# Shaping a nanobody against a DinB family protein

The binder covers a largely helical surface on a DinB family protein from Actinomycetes. One helix runs through the site, flanked by neighboring helices and loops, and acidic side chains lie among patches of aromatic and aliphatic ones.

Target sequence: MMMAESPTKEQLVKYLQELRDTVLWKLDGLDEYDLRRPLTPTGTSLLGMVKHLADDEFSYFGETFGRPVTDLPWIEGRDSGDQADMFARADESVADIVGWYRSSWEHAAQTLATRDLDAPGVVTWWTHQSVTLGRILLHMAVETARHVGQMDILRESVDGAVGLYADNTNIAPVDHAAHRARVQAIADGFRRS

Starting binder, a nanobody (VHH): QVQLVESGGGLVQPGGSLRLSCAASGRFFQYLGINWVRQPPGKGLEWVSGISSFGRTTTYADSVEGRFTIIRDNDKKMVYLQMTSLKTEDTAVYYCAKGYELYNKLILDYEGQGTQVTVSS

Predicted starting complex, target first:
């Protein structure tokens, strides 16, 4: 007997999916070098972010609910401290990494399809380990949104591309160089001499 | 790395059936979506069908929907394309490829030689 999903669960799943789609959109149009290179002093890369989100999805929707995945390509390097879940290795193609992220969505969907929002789970690396599926779904939506926001800024630093969503960028068509210069000039008025 | 090798092509009459096989080697095949693409004589590649990593989602080009079925067996590292009601326009070299949809475009990696399907009376 199939039960109707709660409106809250449906909305959270919808928002998470929109965020996942945006993660992939932020890769579109970049070459291998720009997808892989570190874009911050701490070594953050766009493909590394995708692997990290894949690991999060497998962990939070899988392991937390008794469905661990123990043979992911990055587990040995992650556990040994090489941070293999945080960058694209030379032998890992863009197709591999995006495929692993999409596989994590399919894996998560199995948990979501069979459990209600109040279903219990355990996050062994949190101080307060007992959770519900509803808390995890919210956590992953927030986590993914935060990382998409980081990817927005990283993408802009590479090629100037901006936008909230592929079909709705929410960016005014202005002279961005002039706007930037005005903002800089105002900030300069607050320099300490 | 996952490597894919196609087999099972041949000569069939219109209306006939054929099953193509895609054998995977290497690690982590179970975390990749797999697609069939084909190259008709004198034409470019066209996408035929796709299956998600755990098999929950299958997709088909309009020209083959209802006639072709994509199936995977992750334990055996195999993907199959079951073709029925074959038409002369299905004549092509068929390739299996790892790949996925990246916003408005399909990104495919394939390295095999393909397998020839010829449909003629």
């Amino acid at each position: 007997m199939m039960m109707a999903e709660s409106p809250t669960k449906e909305q959270l799943v919808k928002y998470l999916q929109e965020l996942r789609d945006t993660v992939l959109w932020k890769l579109d149009g970049l070459d291998e070098y720009d997808l892989r290179r570190p874009l911050t002093p701490t070594g953050t890369s766009l493909l590394g972010m995708v692997k990290h989100l894949a690991d999060d999805e497998f962990s939070y929707f899988g392991e937390t609910f008794g469905r661990p995945v123990t043979d992911l390509p990055w587990i040995e390097g992650r556990d040994s401290g090489d941070q293999a879940d945080m960058f694209a290795r030379a032998d890992e193609s863009v197709a591999d990494i995006v495929g692993w992220y999409r596989s994590s969505w399919e894996h998560a969907a199995q948990t979501l399809a069979t459990r209600d929002l109040d279903a219990p789970g355990v996050v062994t690396w949190w101080t307060h380990q007992s959770v519900t599926l509803g808390r995890i779904l919210l956590h992953m939506a927030v986590e993914t949104a935060r990382h998409v926001g980081q990817m927005d800024i990283l993408r802009e630093s590479v090629d100037g591309a901006v936008g909230l969503y592929a079909d709705n960028t929410n960016i005014a068509p202005v002279d961005h160089a002039a706007h930037r210069a005005r903002v800089q000039a105002i900030a300069d008025g607050f320099r300490r001499s | 790395q996952v490597q894919l090798v196609e087999s099972g092509g041949g000569l069939v009459q219109p209306g006939g059936s054929l099953r193509l096989s895609c054998a995977a080697s290497g690690r982590f095949f179970q975390y990749l979506g797999i697609n069939w693409v084909r190259q008709p004589p004198g034409k470019g590649l066209e996408w035929v069908s796709g299956i998600s990593s755990f098999g929950r989602t299958t997709t088909y080009a309009d020209s083959v929907e209802g006639r072709f079925t994509i199936i995977r067996d992750n334990d055996k590292k195999m993907v199959y394309l079951q073709m029925t009601s074959l038409k002369t326009e299905d004549t092509a070299v068929y390739y299996c490829a790892k790949g996925y949809e990246l916003y408005n475009k399909l990104i495919l990696d394939y390295e095999g030689q393909g397998t020839q399907v010829t449909v003629s009376s």

Numbering is sequential along each chain and follows no antibody scheme. Structures and outcomes alike come from computational prediction, not from an assay. Each round makes changes to the template, meaning the best design so far, and is judged against it.

## Aromatic side chains and their neighbors

Problem 1. Is the Y31H/R56K/Y103M variant predicted to be the better binder?

Solution. No, it is predicted worse, and the template stays. Binder Tyr31 rests against target Phe58, Val69, Asp71, Leu72 and Ser103. Histidine keeps its hydrogen bond to Asp71 but otherwise reaches only Leu72. Binder Lys56 holds target Glu106 but loses Gln110, and Met103 holds target Trp25 but loses Ala166. Thinner packing probably explains the loss, though no change can be singled out.

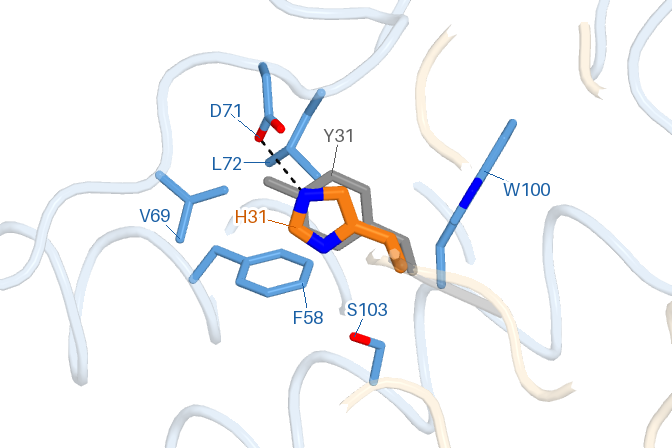
Y31H near target Phe58, Val69, Asp71 and Leu72, with the old side chain gray, the new one orange and target residues blue. Here and below, any dashes link polar atoms that lie close in one sampled model; some don't hold up in repeat predictions, and the text doesn't count them.

Problem 2. Would Y103L/D109N be a step backward for this binder?

Solution. Yes, predicted binding worsens sharply. Binder Tyr103 spans target Trp25 and Ala166, while binder Asp109 only grazes target Ser93 and Ala95. The variant cannot be placed reliably, so its contacts are unknown. The lost ring is the likelier cause, but is not tested alone.

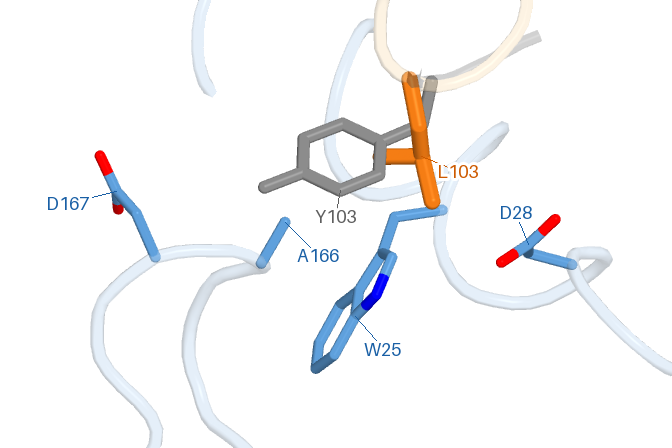
Y103L beside target Trp25, Asp28 and Ala166.

Problem 3. Explain whether F28R/S52T gains or loses affinity compared with the template.

Solution. It loses a great deal of predicted affinity. Binder Phe28 leans on target Pro73, and binder Ser52 hydrogen-bonds to target Glu106. Arginine brings charge to a nonpolar contact, and threonine's methyl group could crowd a polar one. With no dependable model of the complex, either remains possible.

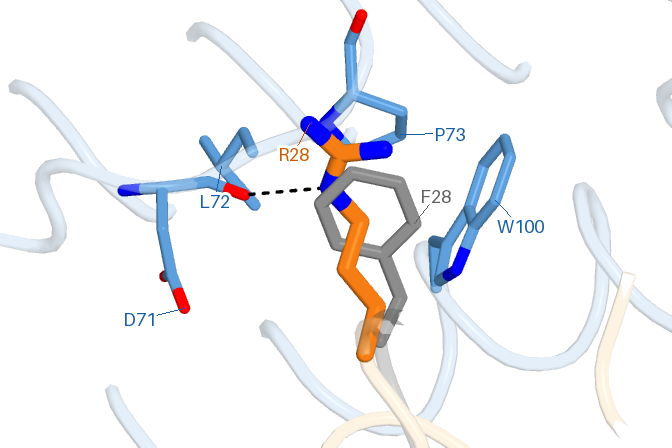
F28R beside target Asp71, Pro73 and Trp100.

Problem 4. Is the effect of K98Y/Y103M on affinity positive, negative, or null?

Solution. The computed effect is strongly negative. Tyrosine cannot reproduce the salt bridge from binder Lys98 to target Asp96, and methionine removes the ring lying against target Trp25. No convincing arrangement emerges. Y103M also appears in the milder loss of round 1, which suggests, without proving, that the salt bridge matters.

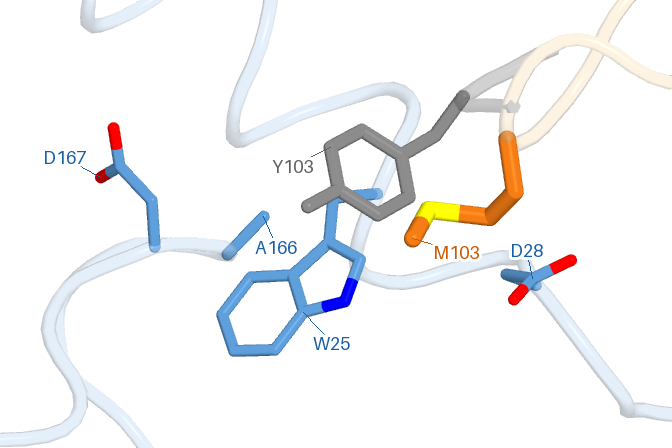
Y103M beside target Trp25, Asp28 and Ala166.

## The target loop around Asp71

Problem 5. Is F28G predicted to make the better binder?

Solution. Yes, it is predicted better and becomes the template. Binder Gly28 merely brushes target Pro73 and Trp100, giving up phenylalanine's packing on Pro73, but binder Leu32 gains contact with target Gly99 and Trp100. Removing the ring may let the binder loop settle against the helix. That apparently outweighs the loss of binder Gly55's hydrogen bond to target Glu106 and binder Tyr100's contact with target Val94.

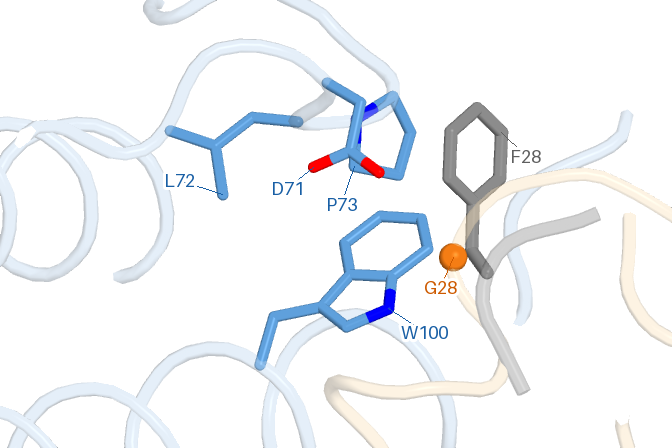
F28G beside target Asp71, Pro73 and Trp100.

Problem 6. Would Q30N/Y31N/Y103K set this binder back?

Solution. Yes, modelled binding is far worse. In the template, binder Gln30 and Tyr31 both hydrogen-bond to target Asp71, and binder Tyr103 lies against target Trp25. The variant has no trustworthy placement. Trading two broad rings for a small amide and a charged chain plausibly strips away too much packing.

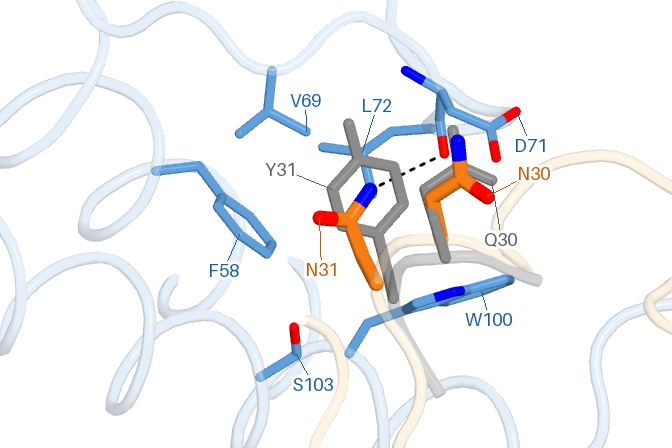
Q30N/Y31N near target Phe58, Val69, Asp71 and Leu72.

Problem 7. Does G28A/Y31L gain or lose affinity relative to the template?

Solution. It loses predicted affinity. Binder Ala28 restores packing on target Pro73. Leu31 reaches target Phe58, Leu72, Pro73 and Trp100, but gives up Val69 and the hydrogen bond to Asp71. Binder Leu32 also leaves target Asp96, Gly99 and Trp100, and binder Asp109 nears the like-charged Asp96. Either change could be shifting the loop.

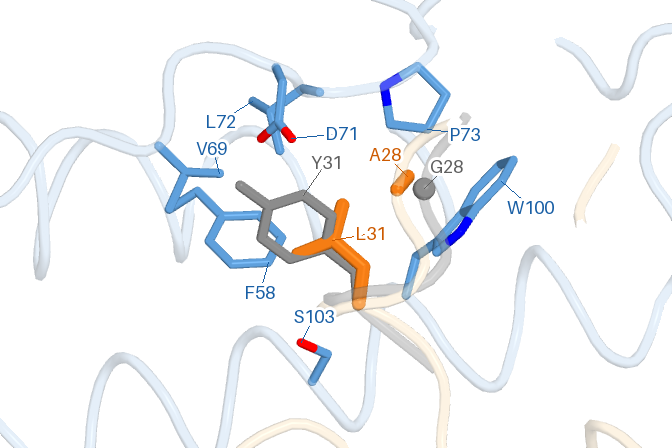
G28A/Y31L near target Phe58, Asp71, Pro73 and Trp100.

## The helix around Glu106 and the patch around Phe58

Problem 8. Is the effect of F54D on affinity positive, negative, or null?

Solution. It is predicted to be strongly negative. Binder Phe54 covers target Ser103, Glu106 and His107, while its backbone hydrogen-bonds to Glu106. Aspartate removes that cover and puts a negative charge beside the glutamate. Repulsion and lost packing are reasonable inferences, although the new complex is too uncertain to inspect.

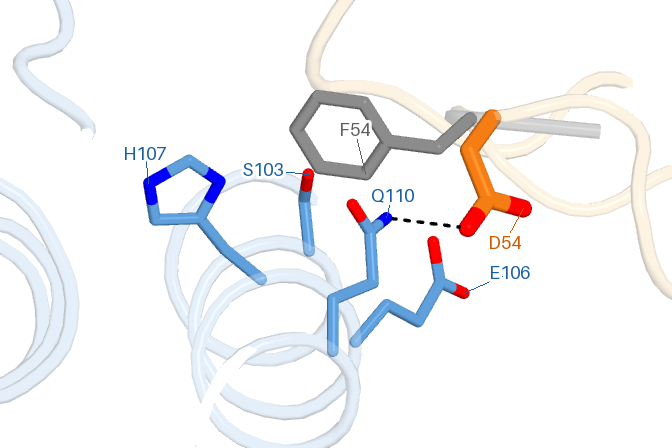
F54D beside target Ser103, Glu106 and His107.

Problem 9. Is F54L/Y100F/Y103F expected to bind better than the template?

Solution. No, it is predicted worse. Binder Leu54 keeps target Glu106 but trades Ser103 and His107 for Gln110. Binder Phe100 adds target Ala95 and Gly99 to Val98 and Arg102, while Phe103 keeps target Trp25 and exchanges Ala166 for Leu24 and Asp28. Binder Tyr31 loses target Trp100, and binder Asp109 again approaches target Asp96. The new packing apparently fails to repay these costs.

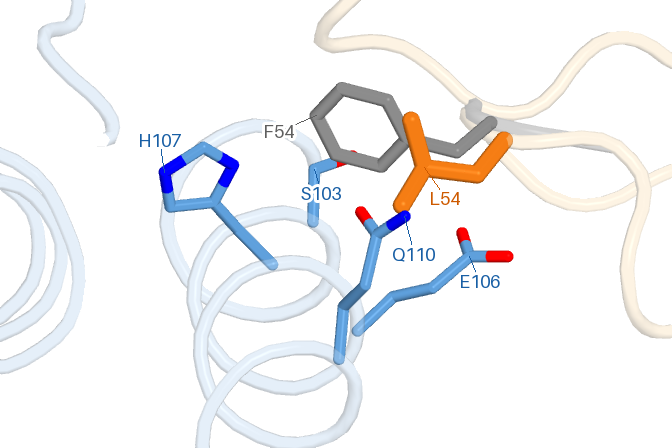
F54L beside target Glu106, His107 and Gln110.

Problem 10. Would Y31F/F54S be a step backward?

Solution. Yes, predicted binding worsens. Binder Phe31 preserves tyrosine's packing and adds target Pro73, but has no hydroxyl to bond with Asp71. Binder Ser54 hydrogen-bonds to target Glu106 yet no longer covers the helix, and binder Arg56 loses its backbone bond to that glutamate. The missing hydroxyl, the missing ring or both may be responsible.

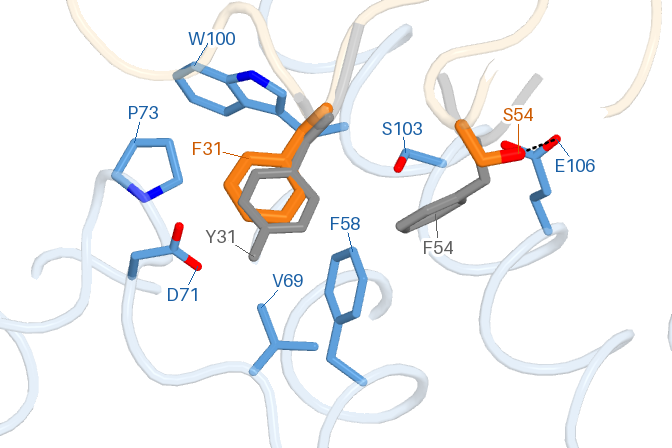
Y31F/F54S near target Phe58, Asp71, Trp100 and Glu106.

Problem 11. Explain whether Y31H alone gains or loses affinity.

Solution. Computed affinity falls steeply. Binder Tyr31 joins a hydrogen bond to target Asp71 with packing on Phe58, Val69, Leu72 and Trp100, and the smaller, more polar histidine probably fills this patch poorly. No reliable structure results, so contacts cannot explain why the loss exceeds that of round 1, which has a different template and additional changes.

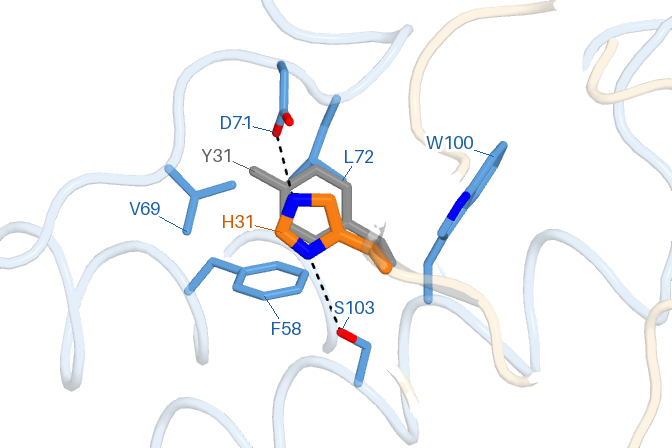
Y31H near target Phe58, Asp71, Leu72 and Trp100.

Problem 12. Is the effect of S53N/R56V/D109M positive, negative, or null?

Solution. The predicted effect on affinity is very negative. Binder Ser53 hydrogen-bonds to target Ser103 and Glu106, binder Arg56 offers its backbone to Glu106, and binder Asp109 is peripheral. A larger asparagine or a branched valine might distort the loop around the glutamate, but the variant's placement is too doubtful to tell.

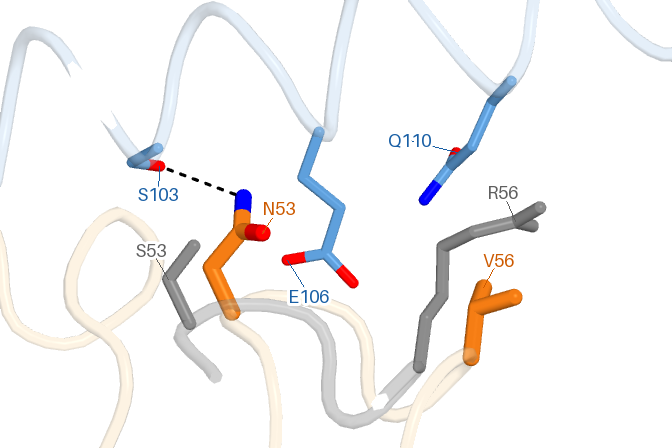
S53N/R56V beside target Ser103, Glu106 and Gln110.

Problem 13. Is F54L/E101P/Y103F predicted to be the better binder?

Solution. No, it is predicted far worse. Binder Phe54 and Tyr103, which lie against target His107 and Trp25 respectively, change as in round 9, but this time no credible complex forms. Binder Glu101 only skims target Arg102, yet proline restricts the backbone and removes its amide hydrogen. It may bend the loop unfavorably, though it is not tested alone.

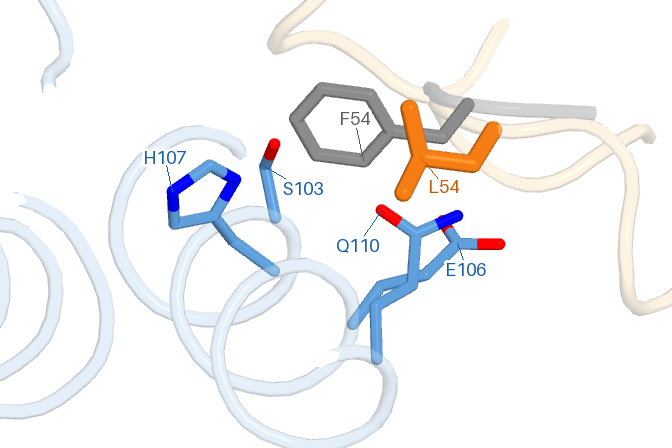
F54L beside target Ser103, Glu106 and His107.

Problem 14. Would Y31R move this binder backward?

Solution. Yes, expected binding worsens greatly. Arginine might seem a natural partner for target Asp71, but binder Tyr31 also lies among target Phe58, Val69, Leu72 and Trp100. A flexible, charged chain probably substitutes poorly for a ring there. The prediction offers no settled geometry to check.

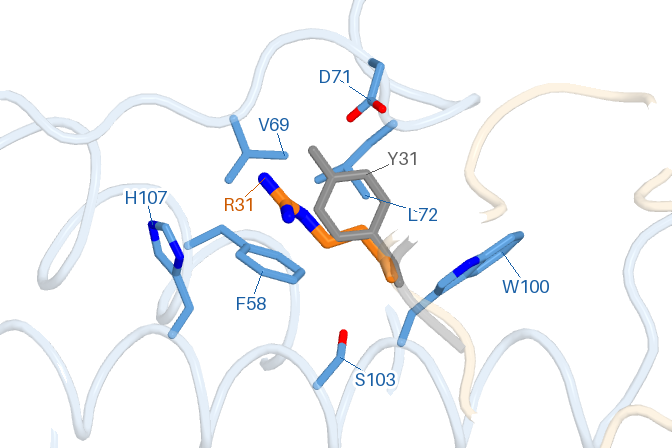
Y31R near target Phe58, Val69, Asp71 and Trp100.

## Charged residues across the site

Problem 15. Does R56T/K105R gain or lose affinity compared with the template?

Solution. It gains predicted affinity, and both changes join F28G in the template. Binder Thr56 gives up arginine's contact with target Gln110 but keeps the backbone bond to Glu106 and adds a side-chain hydrogen bond. Binder Gly55 regains its own backbone bond to Glu106. Binder Arg105 preserves lysine's salt bridge with target Asp28. Fuller hydrogen bonding around the glutamate is a plausible reason, although either change may contribute.

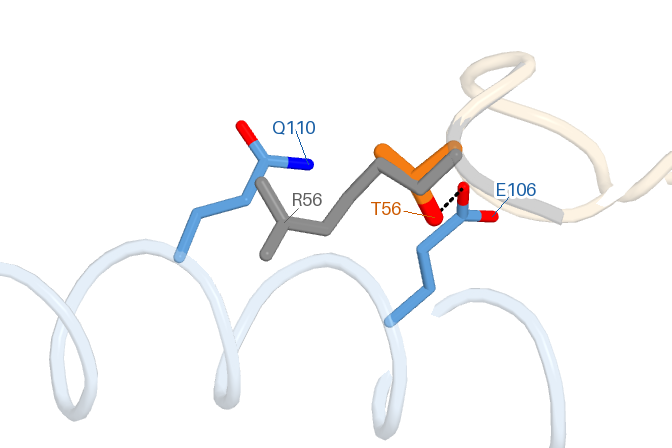
R56T beside target Glu106 and Gln110.

Problem 16. Is the effect of Q30N/Y100D/E101D on affinity positive, negative, or null?

Solution. It is predicted to be positive, and the changes are kept. Binder Asn30 drops glutamine's hydrogen bond to target Asp71, and binder Tyr31 loses both its bond to Asp71 and its contact with target Trp100. In exchange, Asp71 gains a salt bridge from binder Arg27 and hydrogen bonds from the backbone of binder Gly28. Binder Asp100 trades target Val98 for Gly99 and stays against Arg102, to which binder Asp101 retains a backbone bond. The rearranged loop and the extra negative charge near Arg102 may both help, but their effects are not separated.

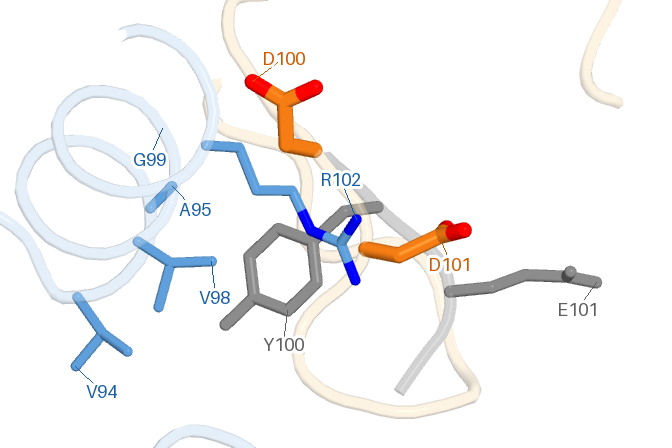
Y100D/E101D near target Val98, Gly99 and Arg102.

## The whole interface

The best design overall carries F28G/Q30N/R56T/Y100D/E101D/K105R. It is predicted to bind far better than the start, and its interface is modelled with confidence.

Final sequence: QVQLVESGGGLVQPGGSLRLSCAASGRGFNYLGINWVRQPPGKGLEWVSGISSFGTTTTYADSVEGRFTIIRDNDKKMVYLQMTSLKTEDTAVYYCAKGDDLYNRLILDYEGQGTQVTVSS

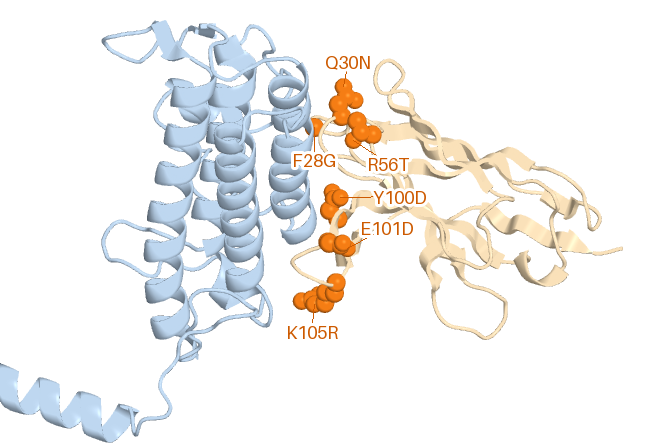
The final complex, with the target pale blue, the binder pale orange and side chains that differ from the start shown as orange spheres.

The predictions favor three aromatic anchors on the binder: Tyr31 against target Phe58 and the Asp71 loop, Phe54 over target Glu106 and His107, and Tyr103 against target Trp25 and Ala166. Every variant replacing one of them fares worse, although Tyr103 is only changed alongside other positions.

They also favor partners for the target's acids. Binder Ser52, Ser53 and Thr56 surround target Glu106 with small hydroxyl side chains, helped by the loop's backbone. Positive binder residues meet the others: Arg27 and Lys77 at target Asp71, Lys98 at Asp96, and Arg105 at Asp28. Glycine is preferred at binder position 28, with nonpolar Leu32 against the helix, and aspartates are accommodated at binder positions 100 and 101, beside target Arg102.

The clearest things to avoid, by these predictions, are aspartate at binder position 54 and histidine or arginine at 31. On weaker evidence from combined changes, they also discourage enlarging binder Ser52 or Ser53, removing the charge at 98, and placing proline at 101.